Shaping a nanobody against small ribosomal subunit protein bS6

How does one binder satisfy a surface that is both greasy and charged? At this site on small ribosomal subunit protein bS6, from the Bacteroidota/Chlorobiota group, strands display leucines and aromatic rings beside a glutamate, while a helical stretch is rich in arginine. A nanobody has to cover the former without leaving buried charges unpaired.

The target sequence is: MAQKYQYELTYVISGVVKQNQVDDIVRKVNHLIESNDGDVLEVDEWGNQRLAYEIDRKRSGYYVNMYFQAPGELVPRLERELDINDDVLRYLTLRMDAKMRRHYEQRKKRRAQEAAEEEAADESDEE

The starting nanobody is: QVQLQESGGGLVQAGGSLRLSCAASGRTSDLKVMGWFRQAPGKEREFVATVNLLLDITVYADFVKGRFTLSRDNAKNMVYLQMNSLKPEDTAVYYCGADPLSGLISGNAEDAYWGQGTQVTVSS

Predicted structure:
């Protein structure tokens, strides 16, 4: 029975690739996780951001931040796939400790509450 | 668990410079991102500059256009914002923010730790 952990992955894709290539990379990452007994929890694409300095002669990068659960043996394979992709400039995989998981869950709750409050406000306007 | 203290704000003429400082204390080893946001009266808090402390990647809002430089002193848990060529539209309360997750700080939500803010006023 493989033990699963929760992870935060941040990776930066070269800003010179086209959006369909960005989408392919994100899809490949998500597929790798899900095809190896993992579950993607959330993907937040920040889009192109101006970098303060050059990374591999690039001044912009497409930022992706995501959360997933997976067996620990997935991580080295995932990082190898990111390492060999010339369009991935940087990445960081963190196994979430209890403090990170608490912050993540509190953020989820707050965003869900804000969404519910906006929905309630829209309904009161219709009165 | 984390406290942020900004300093360095003030009144300056257009074209002038200011250097903002943010000192982090408490459980600072848990932090992944630090940065600066600003809020003018009647506007929402907007992103200025952030650094991912582990990736060592700094990003700037488009309006900065090279006028501001974010730097840091990891030994002292300090982040700085050097602001040059200031314009009246830069007038705002500048907030230091920090996040225990690696995402961009959301700005207006309680998703991050925030300082009390420091006023920057740029006169024409």
């Amino acid at each position: 029975m493989a033990q699963k952990y929760q992870y935060e992955l941040t990776y930066v894709i070269s800003g010179v690739v086209k959006q369909n290539q960005v989408d392919d990379i994100v899809r490949k990452v998500n597929h790798l996780i899900e095809s190896n007994d993992g579950d993607v929890l959330e993907v937040d694409e920040w889009g192109n951001q101006r970098l303060a300095y050059e990374i591999d002669r690039k001044r912009s990068g497409y930022y992706v931040n995501m959360y997933f659960q997976a067996p620990g043996e997935l991580v080295p394979r995932l990082e190898r796939e990111l390492d060999i992709n010339d369009d991935v400039l940087r990445y960081l995989t963190l196994r979430m400790d209890a403090k990170m998981r608490r912050h993540y869950e509190q953020r989820k709750k707050r965003r869900a509450q804000e969404a519910a409050e906006e929905e309630a406000a829209d309904e009161s306007d219709e009165e | 668990q984390v406290q942020l203290q900004e300093s360095g704000g003030g009144l300056v003429q257009a074209g002038g410079s200011l250097r903002l400082s943010c000192a982090a204390s408490g459980r600072t080893s848990d932090l992944k991102v630090m940065g600066w946001f600003r809020q003018a009266p009647g506007k929402e808090r907007e992103f200025v500059a952030t650094v991912n402390l582990l990736l060592d990647i700094t990003v700037y809002a488009d309006f900065v256009k090279g006028r501001f430089t974010l730097s840091r002193d990891n030994a002292k848990n300090m982040v700085y914002l050097q602001m040059n060529s200031l314009k009246p539209e830069d007038t705002a309360v500048y907030y230091c923010g920090a996040d225990p997750l690696s995402g961009l700080i959301s700005g207006n939500a309680e998703d991050a730790y925030w300082g009390q803010g420091t006023q920057v006023t740029v006169s024409s």

Numbering runs sequentially along each chain, without an antibody scheme. Every structure and every change in binding here is predicted, not measured.

At the outset, the binder's CDR2 lies across the target's strands and adjoining loop, while CDR3 reaches target E8 and the helix from M100 to R111. Each step makes replacements in the working design, the best one so far.

1. Together, T58I, D99N, L101Y and S102L render the binder far less potent in predicted binding. Binder N99 loses the salt bridge to target R107, and Y101 abandons target M100, Y104 and R107. Binder L102 reaches target T10, L92 and L94 but gives up the side-chain hydrogen bond to E8. Any of these losses could matter.

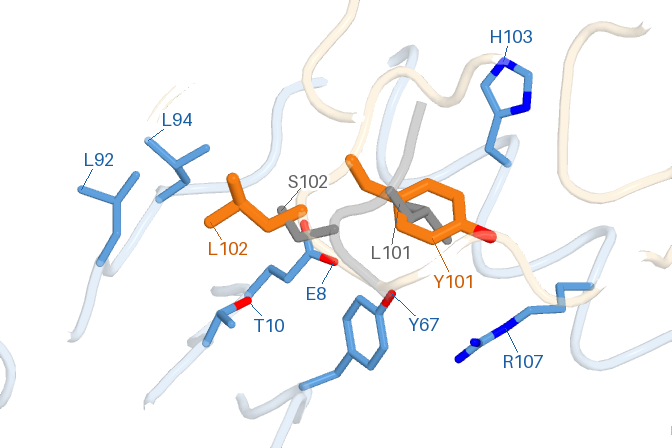
S102L and L101Y near target E8, L92, H103 and R107, with old side chains gray, new ones orange and target residues blue. Here and below, any dashes link polar atoms that lie close in one sampled model; the text follows the consensus of the predictions, so the two can differ.

2. After S102Y alone, the binder is predicted to hold the target far more loosely than the working design does. Serine hydrogen-bonds to target E8 through both backbone and side chain. The variant cannot be placed reliably, so we can only infer that the ring is too large here.

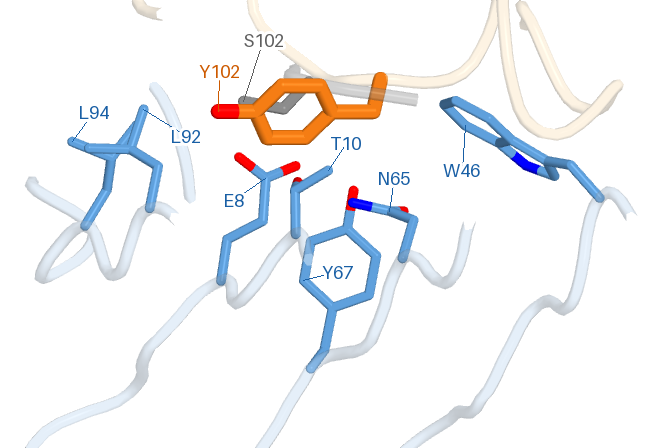
S102Y laid onto the earlier design's pose, near target E8, T10 and Y67.

3. Carrying P100V, the binder forms a stronger predicted interaction than the working design. Valine keeps proline's contact with target H103 and adds K99, while binder D111 also engages H103. This closer fit to the helix apparently outweighs losing the salt bridge from binder E110 to target R110. We keep V100.

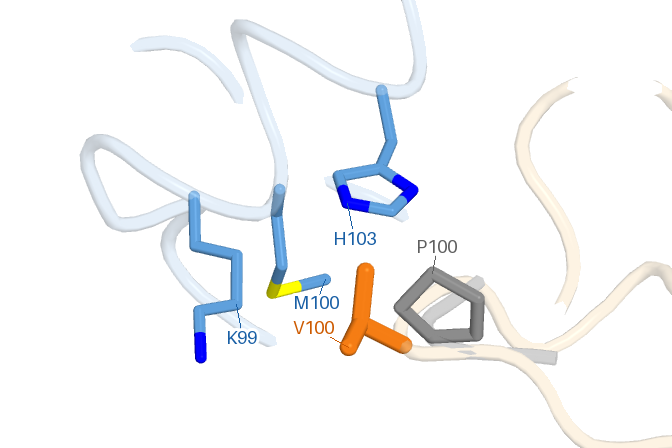
P100V beside target K99, M100 and H103.

4. D30L, N52S, L54I and D111E make the binder a far weaker predicted partner. Binder E111 adds contact with target R107, but L30 cannot form aspartate's salt bridge to target K99, and I54 loses target L94. The backbone hydrogen bond from binder Y60 to target R50 also disappears. We keep none of them.

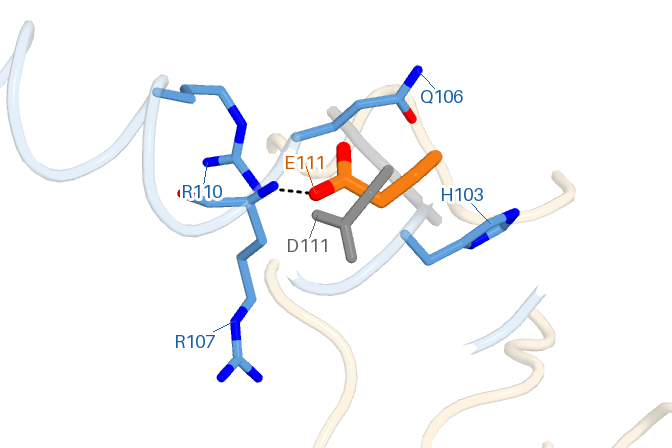
D111E near target H103, Q106, R107 and R110.

5. After L101F, G103Y and I105T, the modelled grip is looser than the working design's. Binder F101 touches more of the target, Y103 lies against target D44, W46 and N65, and T105 stays on target W46. Yet binder K32, L55 and V100 lose target M100, T10 and K99, respectively. Perhaps the rings fit at the expense of packing elsewhere.

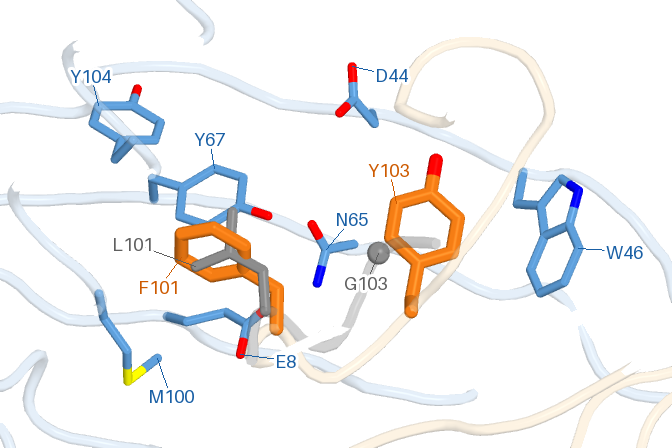
L101F and G103Y among target W46, N65, Y67 and Y104.

6. With D30E, L55T and D56N, the computed interaction is far weaker than the working design's. Binder E30 preserves the salt bridge to target K99, and position 56 remains peripheral. The smaller, more polar T55 loses target T10 and Y91. The whole binder shifts, breaking its backbone hydrogen bonds with target R50 and A52, a likely source of the damage.

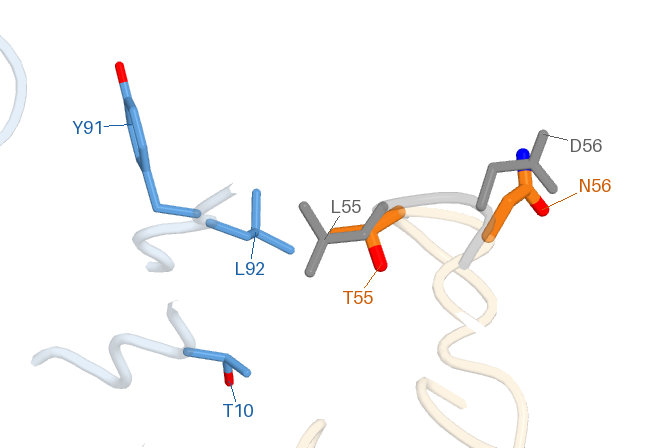
L55T and D56N with target T10, Y91 and L92.

7. T58I, V100Y and H-for-E at position 110, E110H, render the binder more potent in predicted binding. Binder I58 retains the backbone bond with target A52 and adds nonpolar packing there. Y100 rests on target H103, and H110 engages target R110, which the glutamate only grazed. Binder N52 and D99 gain hydrogen bonds to target Y63 and H103, respectively. All three replacements go forward, with the credit unresolved.

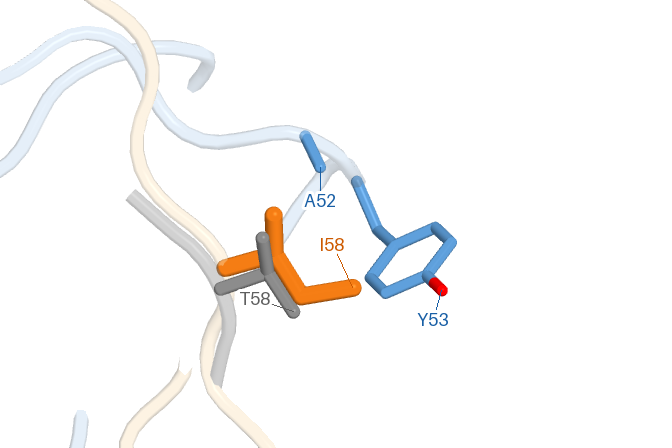
T58I beside target A52 and Y53.

8. After D99E, S102R and Y113F, the binder is expected to hold on far more loosely than the working design. Binder D99 and Y113 had met target H103, and S102 had bonded to target E8 and Y63. No dependable structure emerges. Arginine complements glutamate in charge, but may be too long for serine's place.

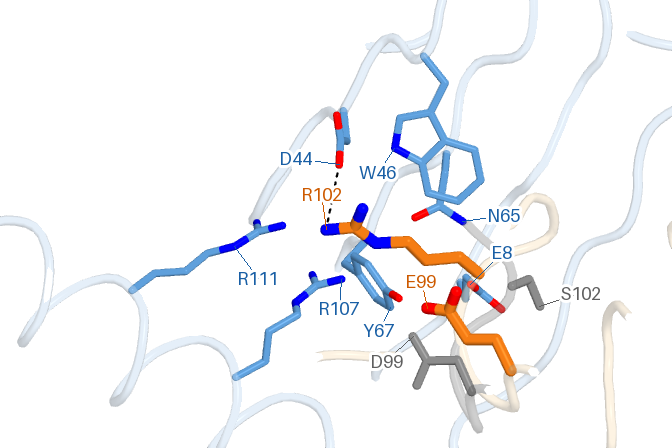
S102R and D99E with target E8, W46, R107 and R111.

9. Carrying L54V, G103F and D111S, the binder forms a far weaker predicted interaction than the working design. Binder F103 gains packing against target W46, Y63 and N65. However, the shorter V54 no longer reaches target L94, and neutral S111 forfeits the salt bridges to target R110 and R111.

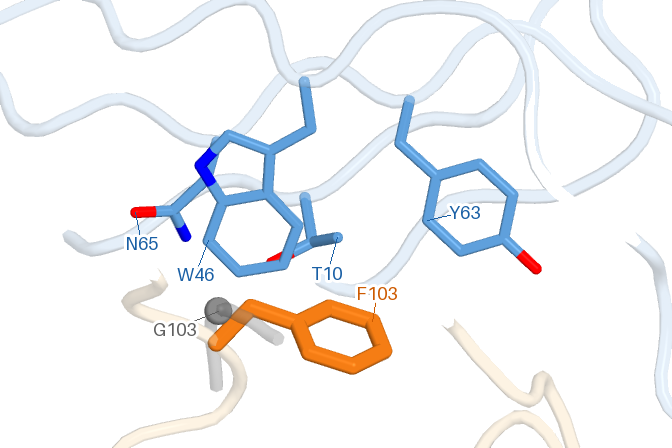
G103F among target T10, W46, Y63 and N65.

10. G103I by itself leaves predicted binding far weaker. Isoleucine settles against target W46 and N65, which glycine hardly reaches. But binder N52 and S102 lose their hydrogen bonds to target Y63, and binder L55 leaves target T10. In this setting, the added bulk seems to disturb its neighbours.

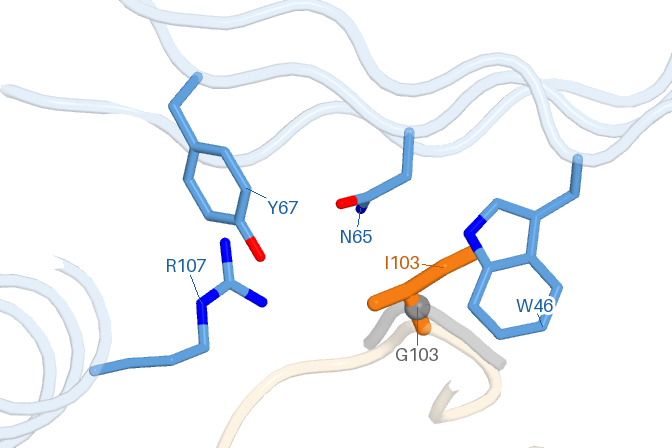
G103I near target W46, N65 and Y67.

11. After L101S, the predicted hold is far looser than the working design's. Leucine nestles among target Y67, M100, H103, Y104 and R107. The variant's placement is uncertain, but a small polar serine presumably cannot fill that largely nonpolar space.

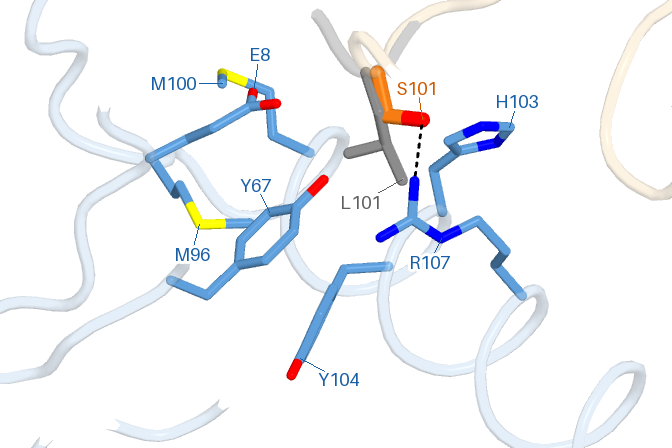
L101S among target Y67, M100, H103, Y104 and R107.

12. With D30N, I57L, G103F and H110Y, the modelled interaction is far weaker than the working design's. The replacements touch binder I57, which sat against target I55 and R90, and H110, which held target R110. Without a trustworthy new structure, the contacts cannot tell us which change hurts.

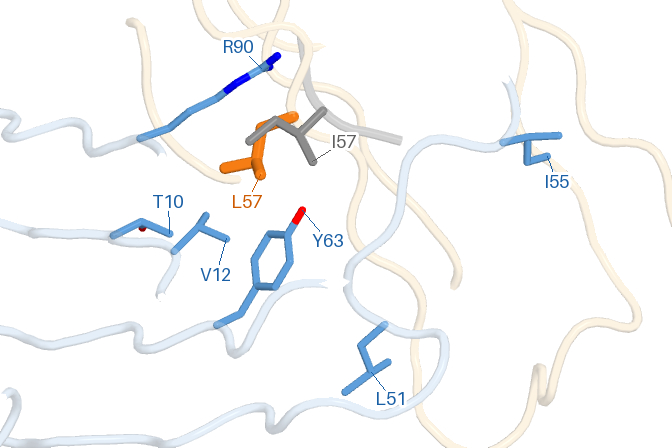
I57L near target L51, I55, Y63 and R90.

13. L55Y, I58T and L101F render the binder far less potent in predicted binding. Each removes an aliphatic side chain from the interface: 55 from target T10 and L92, 58 from A52, and 101 from the helix pocket. Crowding by the rings is plausible, though the binding geometry is unresolved.

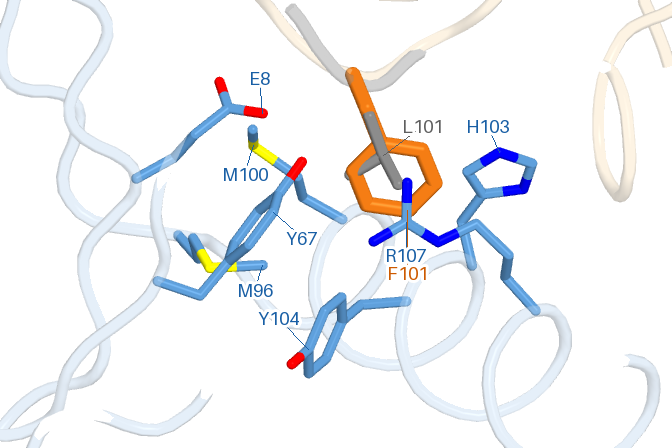
L101F laid onto the earlier design's pose, among target Y67, M100, H103 and Y104.

14. After L104M, the binder is predicted to hold on more loosely than the working design. Methionine keeps target W46 and Q49 but loses Y63, which also loses its hydrogen bond with binder N52. Leucine's branched shape seems to suit this patch better than a flexible chain.

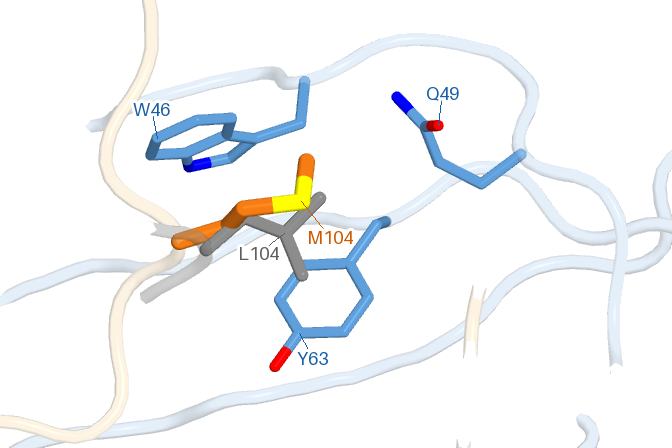
L104M beside target W46, Q49 and Y63.

15. Carrying L54H, I58L, L101P and N108G, the binder forms a far weaker computed interaction than the working design. Gone are the leucines that covered target L92, L94 and the helix pocket, along with N108, which bonded to the binder's own E114. Proline and glycine might also reshape CDR3, but there is no reliable structure to check.

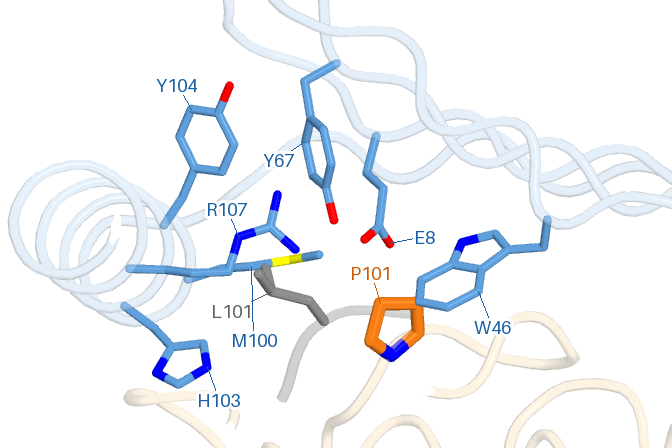
L101P laid onto the earlier design's pose, near target Y67, M100, H103 and Y104.

16. R27S, G103I, I105N and D111E make the binder a more potent predicted partner. Binder S27 removes a positive charge near target K99. I103 now spans target T10, W46, Y63 and N65, while binder N105, F47 and V59 gather on W46. The longer E111 keeps the salt bridge to target R110, loses R111, and engages H103, Q106 and R107. Since G103I alone was harmful, its effect appears to depend on its company. We keep all four.

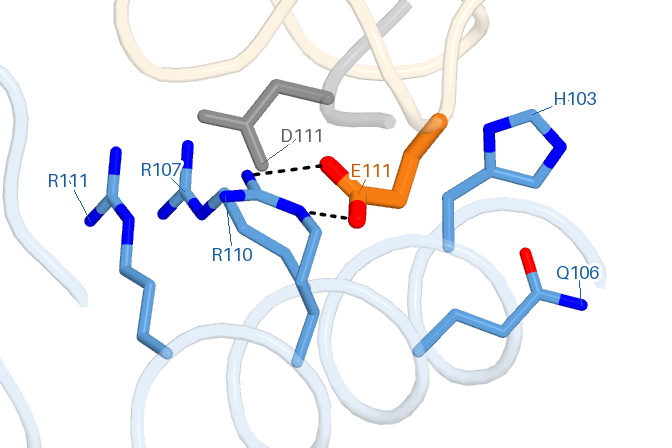
D111E along target H103, Q106, R107, R110 and R111.

17. After S27R, I58T, I103G and E111D, the predicted hold is far looser than the working design's. These reversions return a like charge beside target K99, strip packing from target W46, and withdraw binder position 111 from target H103 and Q106. Binder T58 keeps the contacts with target A52. The result supports the previous residues as a group.

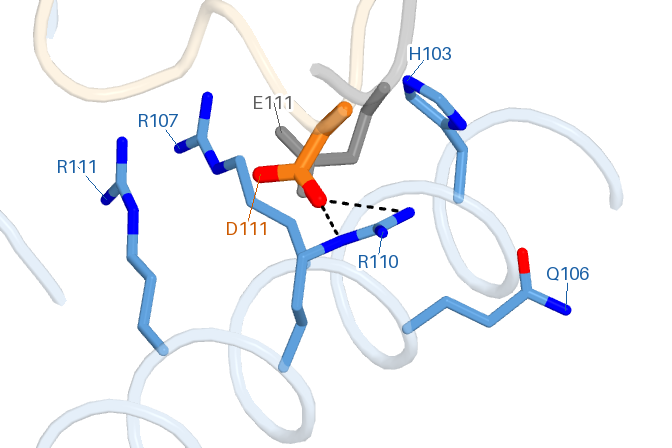
E111D along target H103, Q106, R107, R110 and R111.

The best design is therefore that of step 16, predicted to bind far better than the start. It carries R27S, T58I, P100Y, G103I, I105N, E110H and D111E.

Its sequence is: QVQLQESGGGLVQAGGSLRLSCAASGSTSDLKVMGWFRQAPGKEREFVATVNLLLDIIVYADFVKGRFTLSRDNAKNMVYLQMNSLKPEDTAVYYCGADYLSILNSGNAHEAYWGQGTQVTVSS

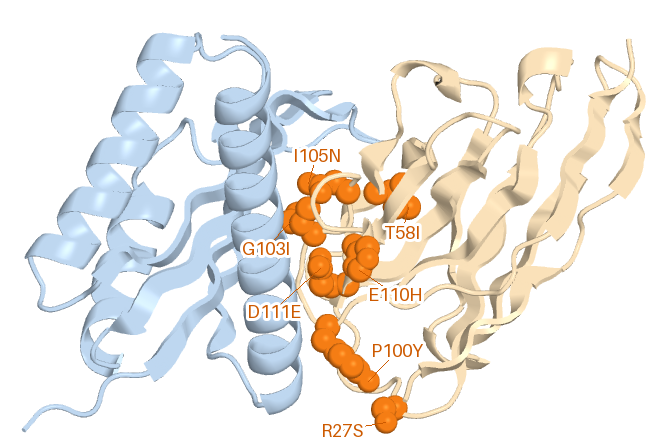
The final complex, with the target pale blue, the binder pale orange and side chains that differ from the start as orange spheres.

So what does this target want? The predictions favor aliphatic packing: binder L54 and L55 over target L92, I57 against target I55 and R90, and L101 in the pocket of target Y67, M100, H103 and Y104. They favor intact backbone bonds from binder positions 58 and 60 to target A52 and R50, a small hydrogen-bonding serine at 102 facing target E8, and leucine over methionine at 104.

Along the basic helix, they favor an acid at binder position 111, valine or tyrosine at 100 and, as part of a combination, a neutral residue at 27. Isoleucine at 103, against target W46, is favored only with accompanying changes. They disfavor bulk at 102 and serine at 101. Combinations that put aromatic rings at 101 or 103, replace the CDR2 leucines or neutralize the binder's salt-bridging acids also fare worse in prediction.